# Side-chain requirements of a minibinder against a flavin reductase family protein

The target is a flavin reductase family protein from Bacillota: MAEKRILAPTTVLYPAPVVLVSCGDFMGEKNALTVAWTGTVASDPPAVVIGIRPTRYSFGLIQRYGDFVVNLPRDEHVDILEYCGHVSGRAEDKFEKAGLTPDRPESVRAPLVKEFPVNIECKVKDRIPMGSHDLFIAEVMAVHVDPSVLTEGEIDAEKMRAIAYWNGKYYKLGEMVGKRNA

The starting design is a 73-residue minibinder: SREEALREARRRYDDHLRWARLQGIELVPNPDGTFTYVPAPLEGPFPGPPTPEEIEQVQAQARRVRRALEALE

Predicted starting complex, target first:
Amino acid sequence: MAEKRILAPTTVLYPAPVVLVSCGDFMGEKNALTVAWTGTVASDPPAVVIGIRPTRYSFGLIQRYGDFVVNLPRDEHVDILEYCGHVSGRAEDKFEKAGLTPDRPESVRAPLVKEFPVNIECKVKDRIPMGSHDLFIAEVMAVHVDPSVLTEGEIDAEKMRAIAYWNGKYYKLGEMVGKRNA
Amino acid sequence: SREEALREARRRYDDHLRWARLQGIELVPNPDGTFTYVPAPLEGPFPGPPTPEEIEQVQAQARRVRRALEALE
């Protein structure tokens, strides 16, 4: 095995998820922002983290309302993800421009994105400044799932047509290469 | 003390300029107390450039911390 090279410190935690974060108020001002620096961080209570630059429009909305929704994409949503990741909601109404329909949440202020098959309602528990991005750590309050992506009550990766993010590129999941032992 | 206040004001000013660069905003000070915006590299998965409104917010804060520093010098 060849000797590894040492790189300067940098962000290479690949593959990454990629999600659409909606925030604001279902009945009022709202935005959507594409986030790849996210993950599950606890199981009881269930919790997630997102990293957001403090200069982004969504940052102020999340801080003001104390919640957000994580919307899980399918492979057909790449253009929406690119748009929402690069265009400011201060400049444009992203829901209108991207053809997204806000839907009524169960337990938060932020809208669901109806076109995405899984919506995860999150209530902010903490914010940690890290330099370029601040972390929002949030408890999961509700999960909405389109029945078309369920197999035996679980979200099915193949029916989702789920995608991963790798340094500017979007990939479908490849073949399953193993299962956790039952 | 005035010396402690000056050191803290300098630190806040320098920290704001460093933080702004992390947001893609390099601020070059002008003699009149304003700043010239220069784009800086953005790291991250979605490196959309800052909007004019975001640049102005950062510049306005830079002017405030600069004025606070210069009042002690």

The site consists mostly of loops. Trp19, Leu22 and Gln23 of the binder's first helix meet target residues Arg53 to Thr55, Gly131 and Ser132. A binder loop sets Pro45 and Phe46 against a surface that includes target Trp37, His86 and Tyr165, while Glu54 of the second helix forms salt bridges with target Arg56 and Arg90.

All structures and binding effects described here are computed, not measured. Each trial makes one substitution in the best binder so far, termed the incumbent.

## 1. p.Glu53Phe

If the binder is given p.Glu53Phe, it is predicted to bind much as before. The second-helix glutamate only grazes target Arg90, whereas phenylalanine rests against it. Binder Pro45, however, loses its packing with target Tyr165, possibly offsetting the gain. The starting design remains the incumbent.

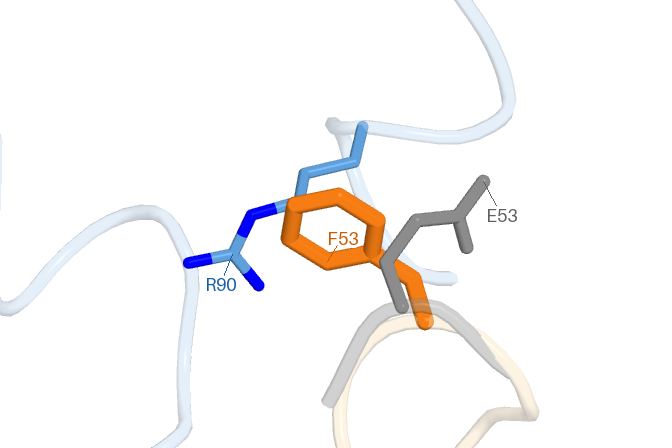
The p.Glu53Phe substitution beside target Arg90, with the old side chain gray, the new one orange and the target blue. The close-ups each come from a single predicted structure, whose polar contacts are dashed; some don't hold up in repeat predictions, and the text doesn't count them.

## 2. p.Pro45Tyr

Under p.Pro45Tyr, the computed interaction is strongly disfavoured. The loop proline nestles against target Ala36, Trp37 and Tyr165, and its backbone hydrogen-bonds to the last. The variant cannot be placed reliably, suggesting that this surface needs a compact, rigid residue.

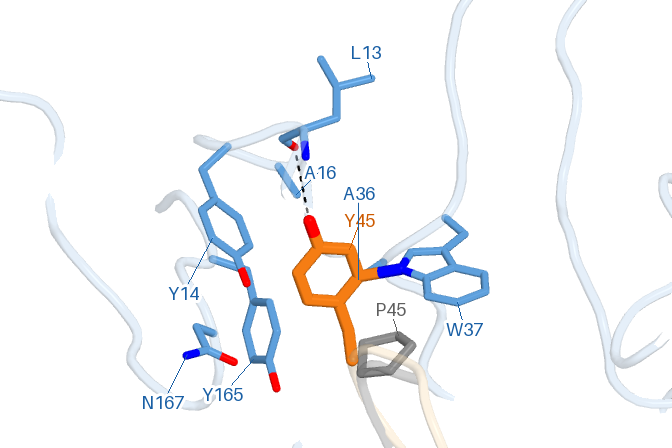
The p.Pro45Tyr substitution among target residues including Ala36, Trp37 and Tyr165.

## 3. p.Gly44Asp

The modelled interaction of the p.Gly44Asp variant gains strength over the incumbent's. The loop glycine scarcely reaches target Trp37 and Arg53. Aspartate lies against that arginine, forms a salt bridge with it and hydrogen-bonds to target His133, while binder Glu43 gains hydrogen bonds to target Thr10 and Thr11. Charge complementarity plausibly drives the improvement, and the substitution is carried forward.

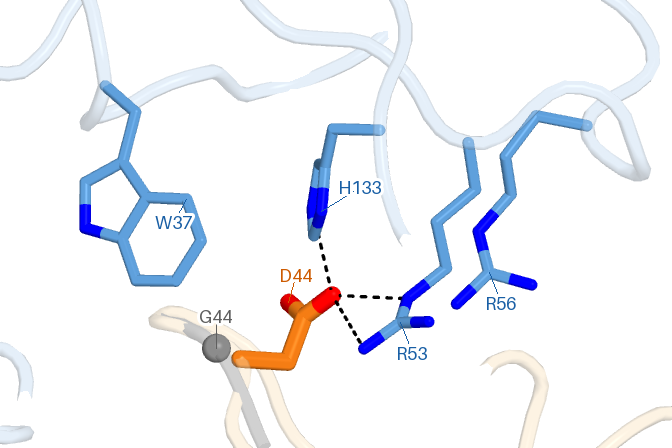
The p.Gly44Asp substitution with target Trp37, Arg53, Arg56 and His133.

## 4. p.Gln57Ala

Here the binder carries p.Gln57Ala, which falls far short of the incumbent in predicted binding. The second-helix glutamine merely brushes target Thr55 and Arg90, yet alanine leaves no dependable binding arrangement. Such light contacts do not explain so large a loss.

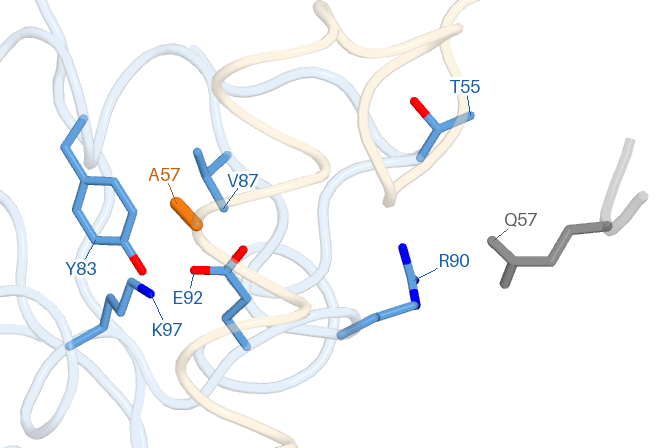
The p.Gln57Ala variant overlaid on the earlier pose, near target Thr55, Val87 and Arg90.

## 5. p.Leu22Glu

The binder bearing p.Leu22Glu is expected to underperform the incumbent severely. This first-helix leucine covers target Gly131 and Ser132, and its backbone hydrogen-bonds to target Arg53. With glutamate the complex becomes uncertain, perhaps because a carboxylate is costly to shield from water there.

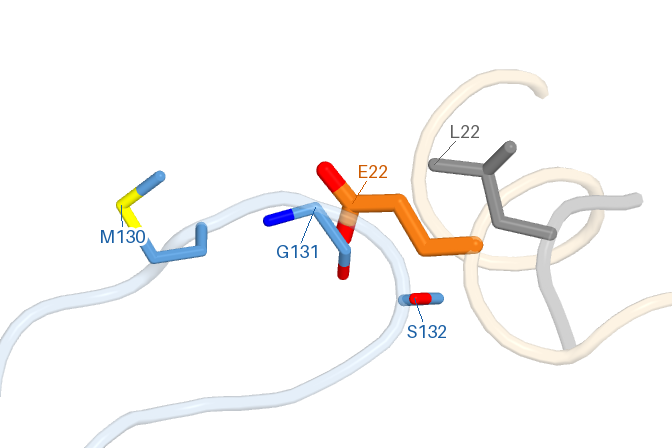
The p.Leu22Glu variant overlaid on the earlier pose, near target Met130, Gly131 and Ser132.

## 6. p.Glu53Phe

If the binder, now containing Asp44, is given p.Glu53Phe, it is predicted to bind better. In this background glutamate both packs against target Arg90 and forms a salt bridge with it; phenylalanine keeps only the packing. The contacts leave the gain unexplained, but the contrast with trial 1 suggests that a substitution's value depends on the surrounding sequence. Phe53 is retained.

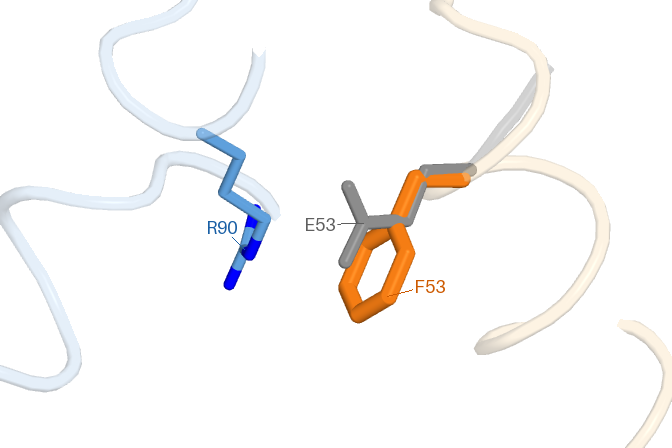
The p.Glu53Phe substitution beside target Arg90.

## 7. p.Leu42Val

Under p.Leu42Val, the computed interaction is favoured. Both side chains make only marginal contact with target Arg53, and binder Asp44 actually loses its packing with that arginine and its hydrogen bond to target His133. The benefit may instead come from β-branched valine restricting the loop's conformation. Val42 joins Asp44 and Phe53 in the incumbent.

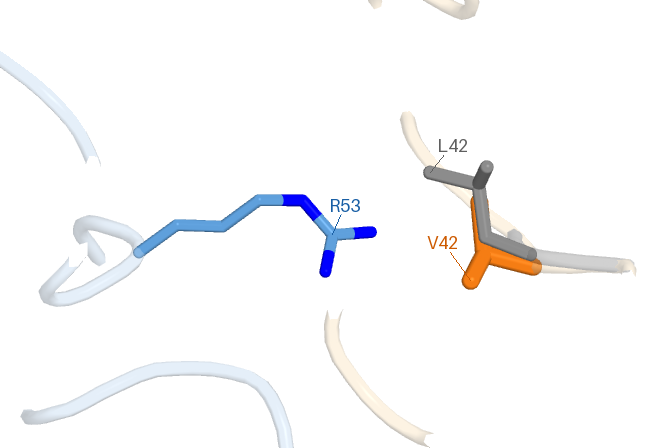
The p.Leu42Val substitution beside target Arg53.

## 8. p.Glu43Pro

The modelled interaction of the p.Glu43Pro variant loses much strength against the incumbent's. This loop position keeps its backbone hydrogen bond to target Arg53 but loses its hydrogen bond to target Thr10. A salt bridge gained between binder Glu54 and target Arg90 does not compensate. The missing bond, proline's constrained backbone or both may be responsible.

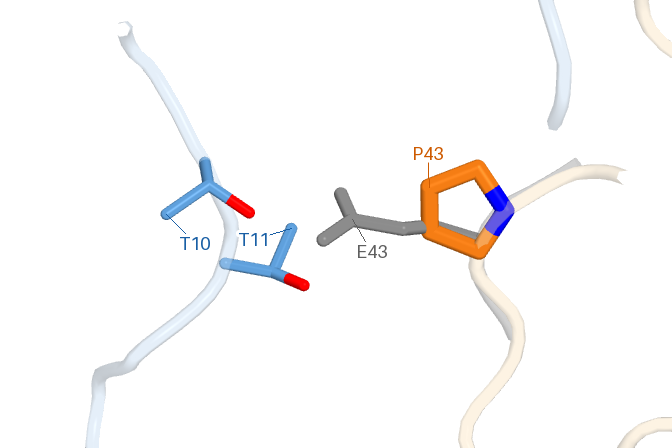
The p.Glu43Pro substitution with target Thr10 and Thr11.

## 9. p.His16Tyr

Here the binder carries p.His16Tyr, which roughly matches the incumbent in predicted binding. Neither ring engages the target consistently from this first-helix position. Binder Asp44 recovers its packing with target Arg53 and its bond to target His133 without evident benefit, and histidine stays.

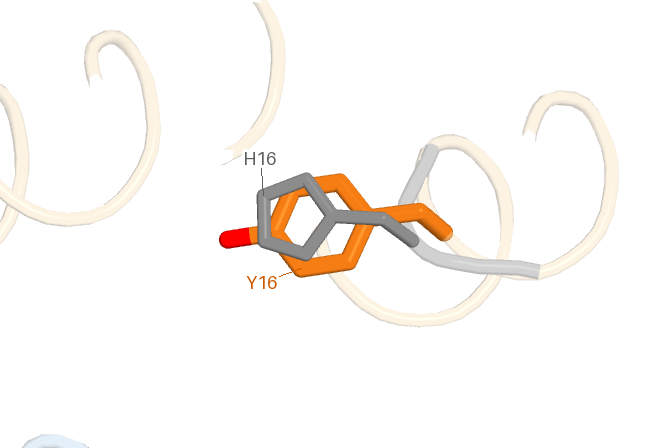
The p.His16Tyr substitution, with no target residue close enough to draw.

## 10. p.Glu43Lys

The binder bearing p.Glu43Lys is expected to perform like the incumbent. Lysine preserves the hydrogen bond to target Thr10 and the backbone bond to target Arg53, and binder Asp44 regains the same contacts as in trial 9. Tolerance of charge reversal implies that the proline penalty does not stem from losing a negative charge. Glutamate is kept.

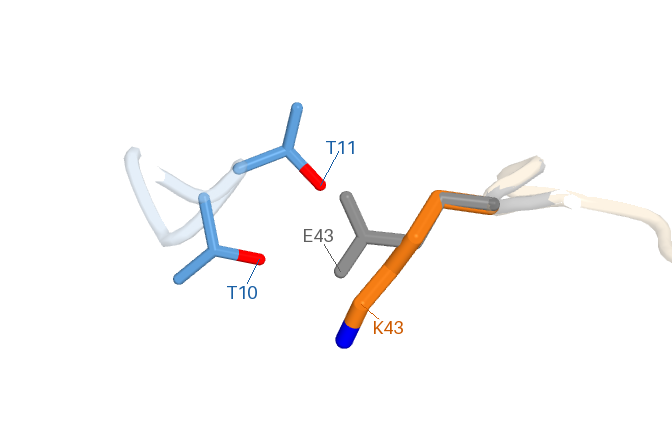
The p.Glu43Lys substitution with target Thr10 and Thr11.

## 11. p.Arg12Gln

If the binder is given p.Arg12Gln, it is predicted to bind about equally well. Neither residue makes lasting contact with the target from the first helix, so this positive charge appears dispensable. Binder Asp44 regains its bond to target His133, but the incumbent stands.

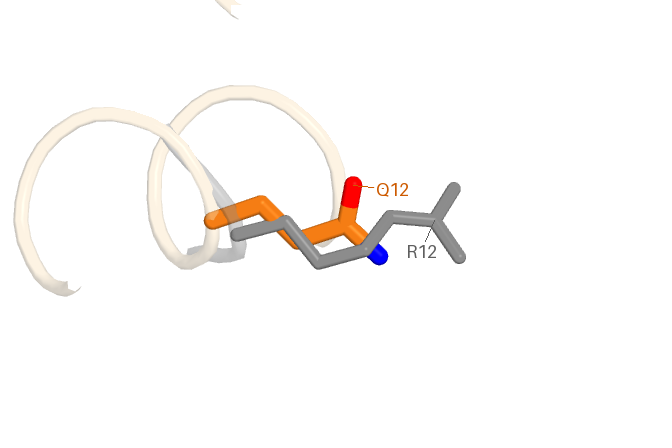
The p.Arg12Gln substitution, with no target residue within drawing range.

## 12. p.Gln61Arg

Under p.Gln61Arg, the computed interaction is essentially unaffected. This second-helix position has no stable target partner before or after the charge is added. The bond from binder Asp44 to target His133 again appears, and the substitution is set aside.

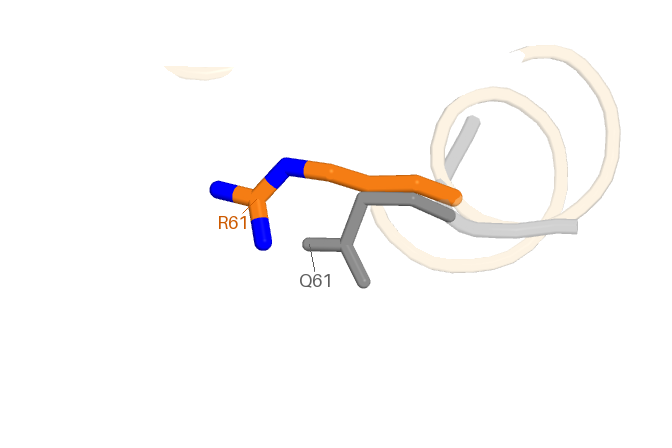
The p.Gln61Arg substitution, with no target residue near enough to show.

## 13. p.Phe53Asp

The modelled interaction of the p.Phe53Asp variant keeps about the incumbent's strength. Aspartate lies against target Arg90 as phenylalanine does, and binder Asp44 picks up its bond to target His133. An aromatic ring therefore seems unnecessary, despite trial 6, although phenylalanine stays.

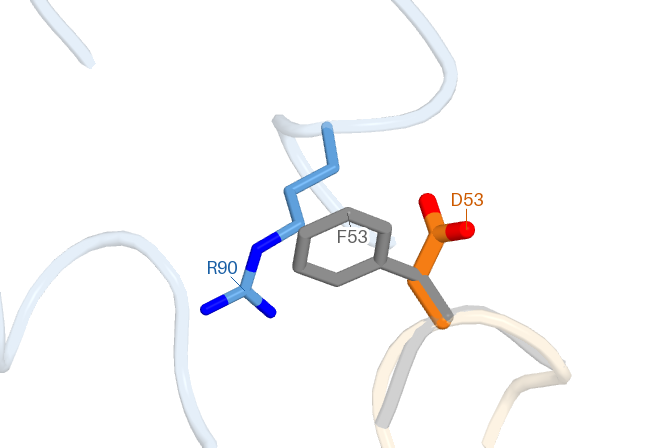
The p.Phe53Asp substitution beside target Arg90.

## 14. p.Gln57Phe

Here the binder carries p.Gln57Phe, which is about level with the incumbent in predicted binding. Glutamine's glancing contacts with target Thr55 and Arg90 give way to packing against the threonine, and binder Asp44 gains a salt bridge with target Arg56. Set beside the alanine result, this suggests that bulk matters more than polarity here. The incumbent is unchanged.

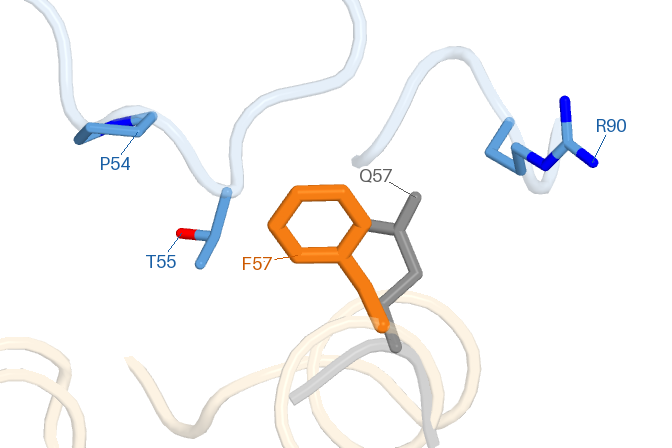
The p.Gln57Phe substitution with target Pro54, Thr55 and Arg90.

## 15. p.Leu22Thr

The binder bearing p.Leu22Thr is expected to underperform the incumbent. Threonine keeps the backbone bond to target Arg53 and the packing with target Ser132, but no longer covers target Gly131. Binder Gln23 also loses a hydrogen bond to that arginine. Added contacts from binder Val42 and Asp44 do not make up the difference. As with glutamate, the loss of leucine's nonpolar surface is a plausible cause.

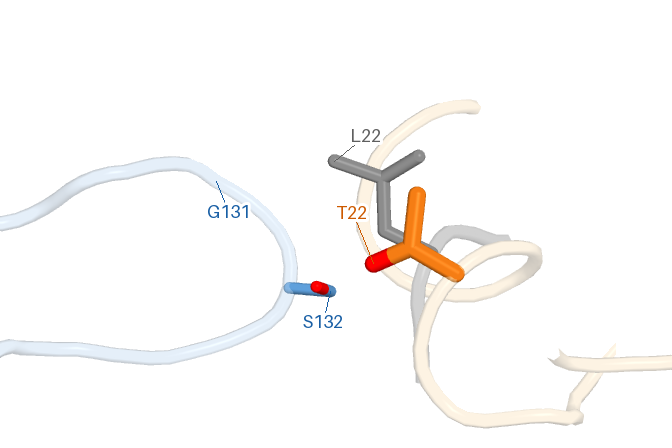
The p.Leu22Thr substitution with target Gly131 and Ser132.

## 16. p.Phe53Tyr

If the binder is given p.Phe53Tyr, its predicted binding hardly changes. Either ring leans on target Arg90, and the hydroxyl finds no new target partner. The bond between binder Asp44 and target His133 returns, again without advantage, and phenylalanine is kept.

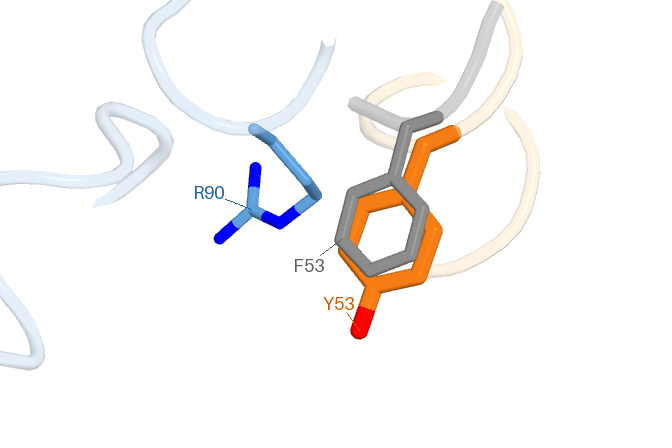
The p.Phe53Tyr substitution beside target Arg90.

## 17. p.Asp44Trp

Under p.Asp44Trp, the computed interaction is heavily disfavoured. Tryptophan cannot reproduce the loop aspartate's salt bridge with target Arg53, and no well-defined complex emerges. Since glycine also lacks that bridge yet supports a modelled complex, crowding by the large indole probably contributes.

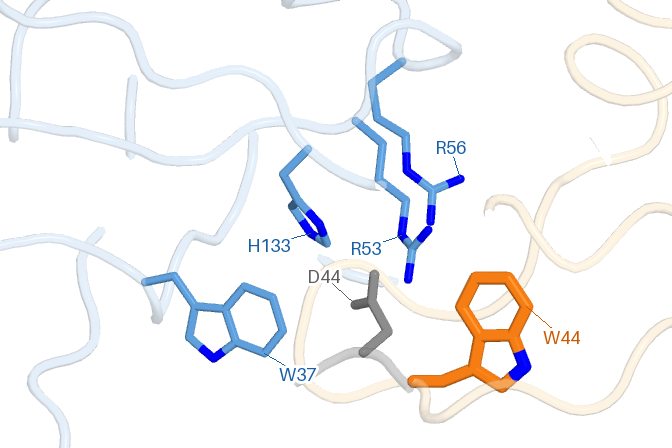
The p.Asp44Trp substitution with target Trp37, Arg53, Arg56 and His133.

## The resulting design and the target's preferences

The best design is that of trial 7, combining p.Leu42Val, p.Gly44Asp and p.Glu53Phe: SREEALREARRRYDDHLRWARLQGIELVPNPDGTFTYVPAPVEDPFPGPPTPFEIEQVQAQARRVRRALEALE

Its interface is modelled with confidence, and its predicted binding is far better than that of the starting design.

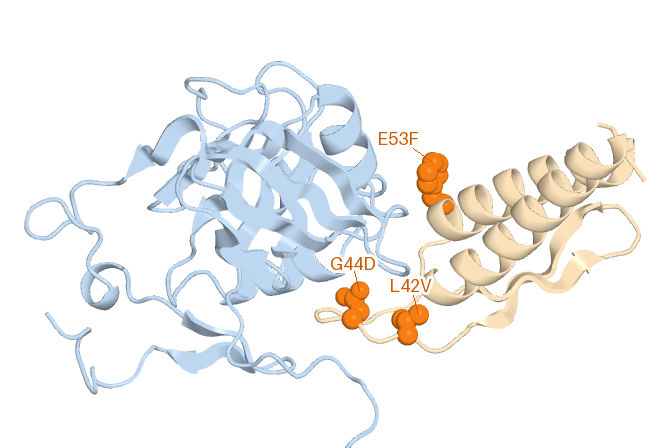
The final complex, with the target pale blue, the binder pale orange and side chains that differ from the start as orange spheres.

The predictions favour a binder loop with a small acidic residue at position 44, facing target Arg53, and proline at 45, against target Ala36 and Trp37. Valine is preferred to leucine at 42, and position 43 accepts glutamate or lysine, either of which bonds to target Thr10. On the helices, they favour nonpolar leucine at 22, over target Gly131 and Ser132, and a sizeable side chain at 57. Phenylalanine, tyrosine and aspartate serve comparably at binder position 53, beside target Arg90. Binder Trp19, Gln23, Phe46, Pro47 and Glu54 also carry the interface, although no trial tests them.

The changes to avoid, on these predictions, are large aromatics at 44 or 45, proline at 43, polar or acidic replacements at 22, and truncation to alanine at 57.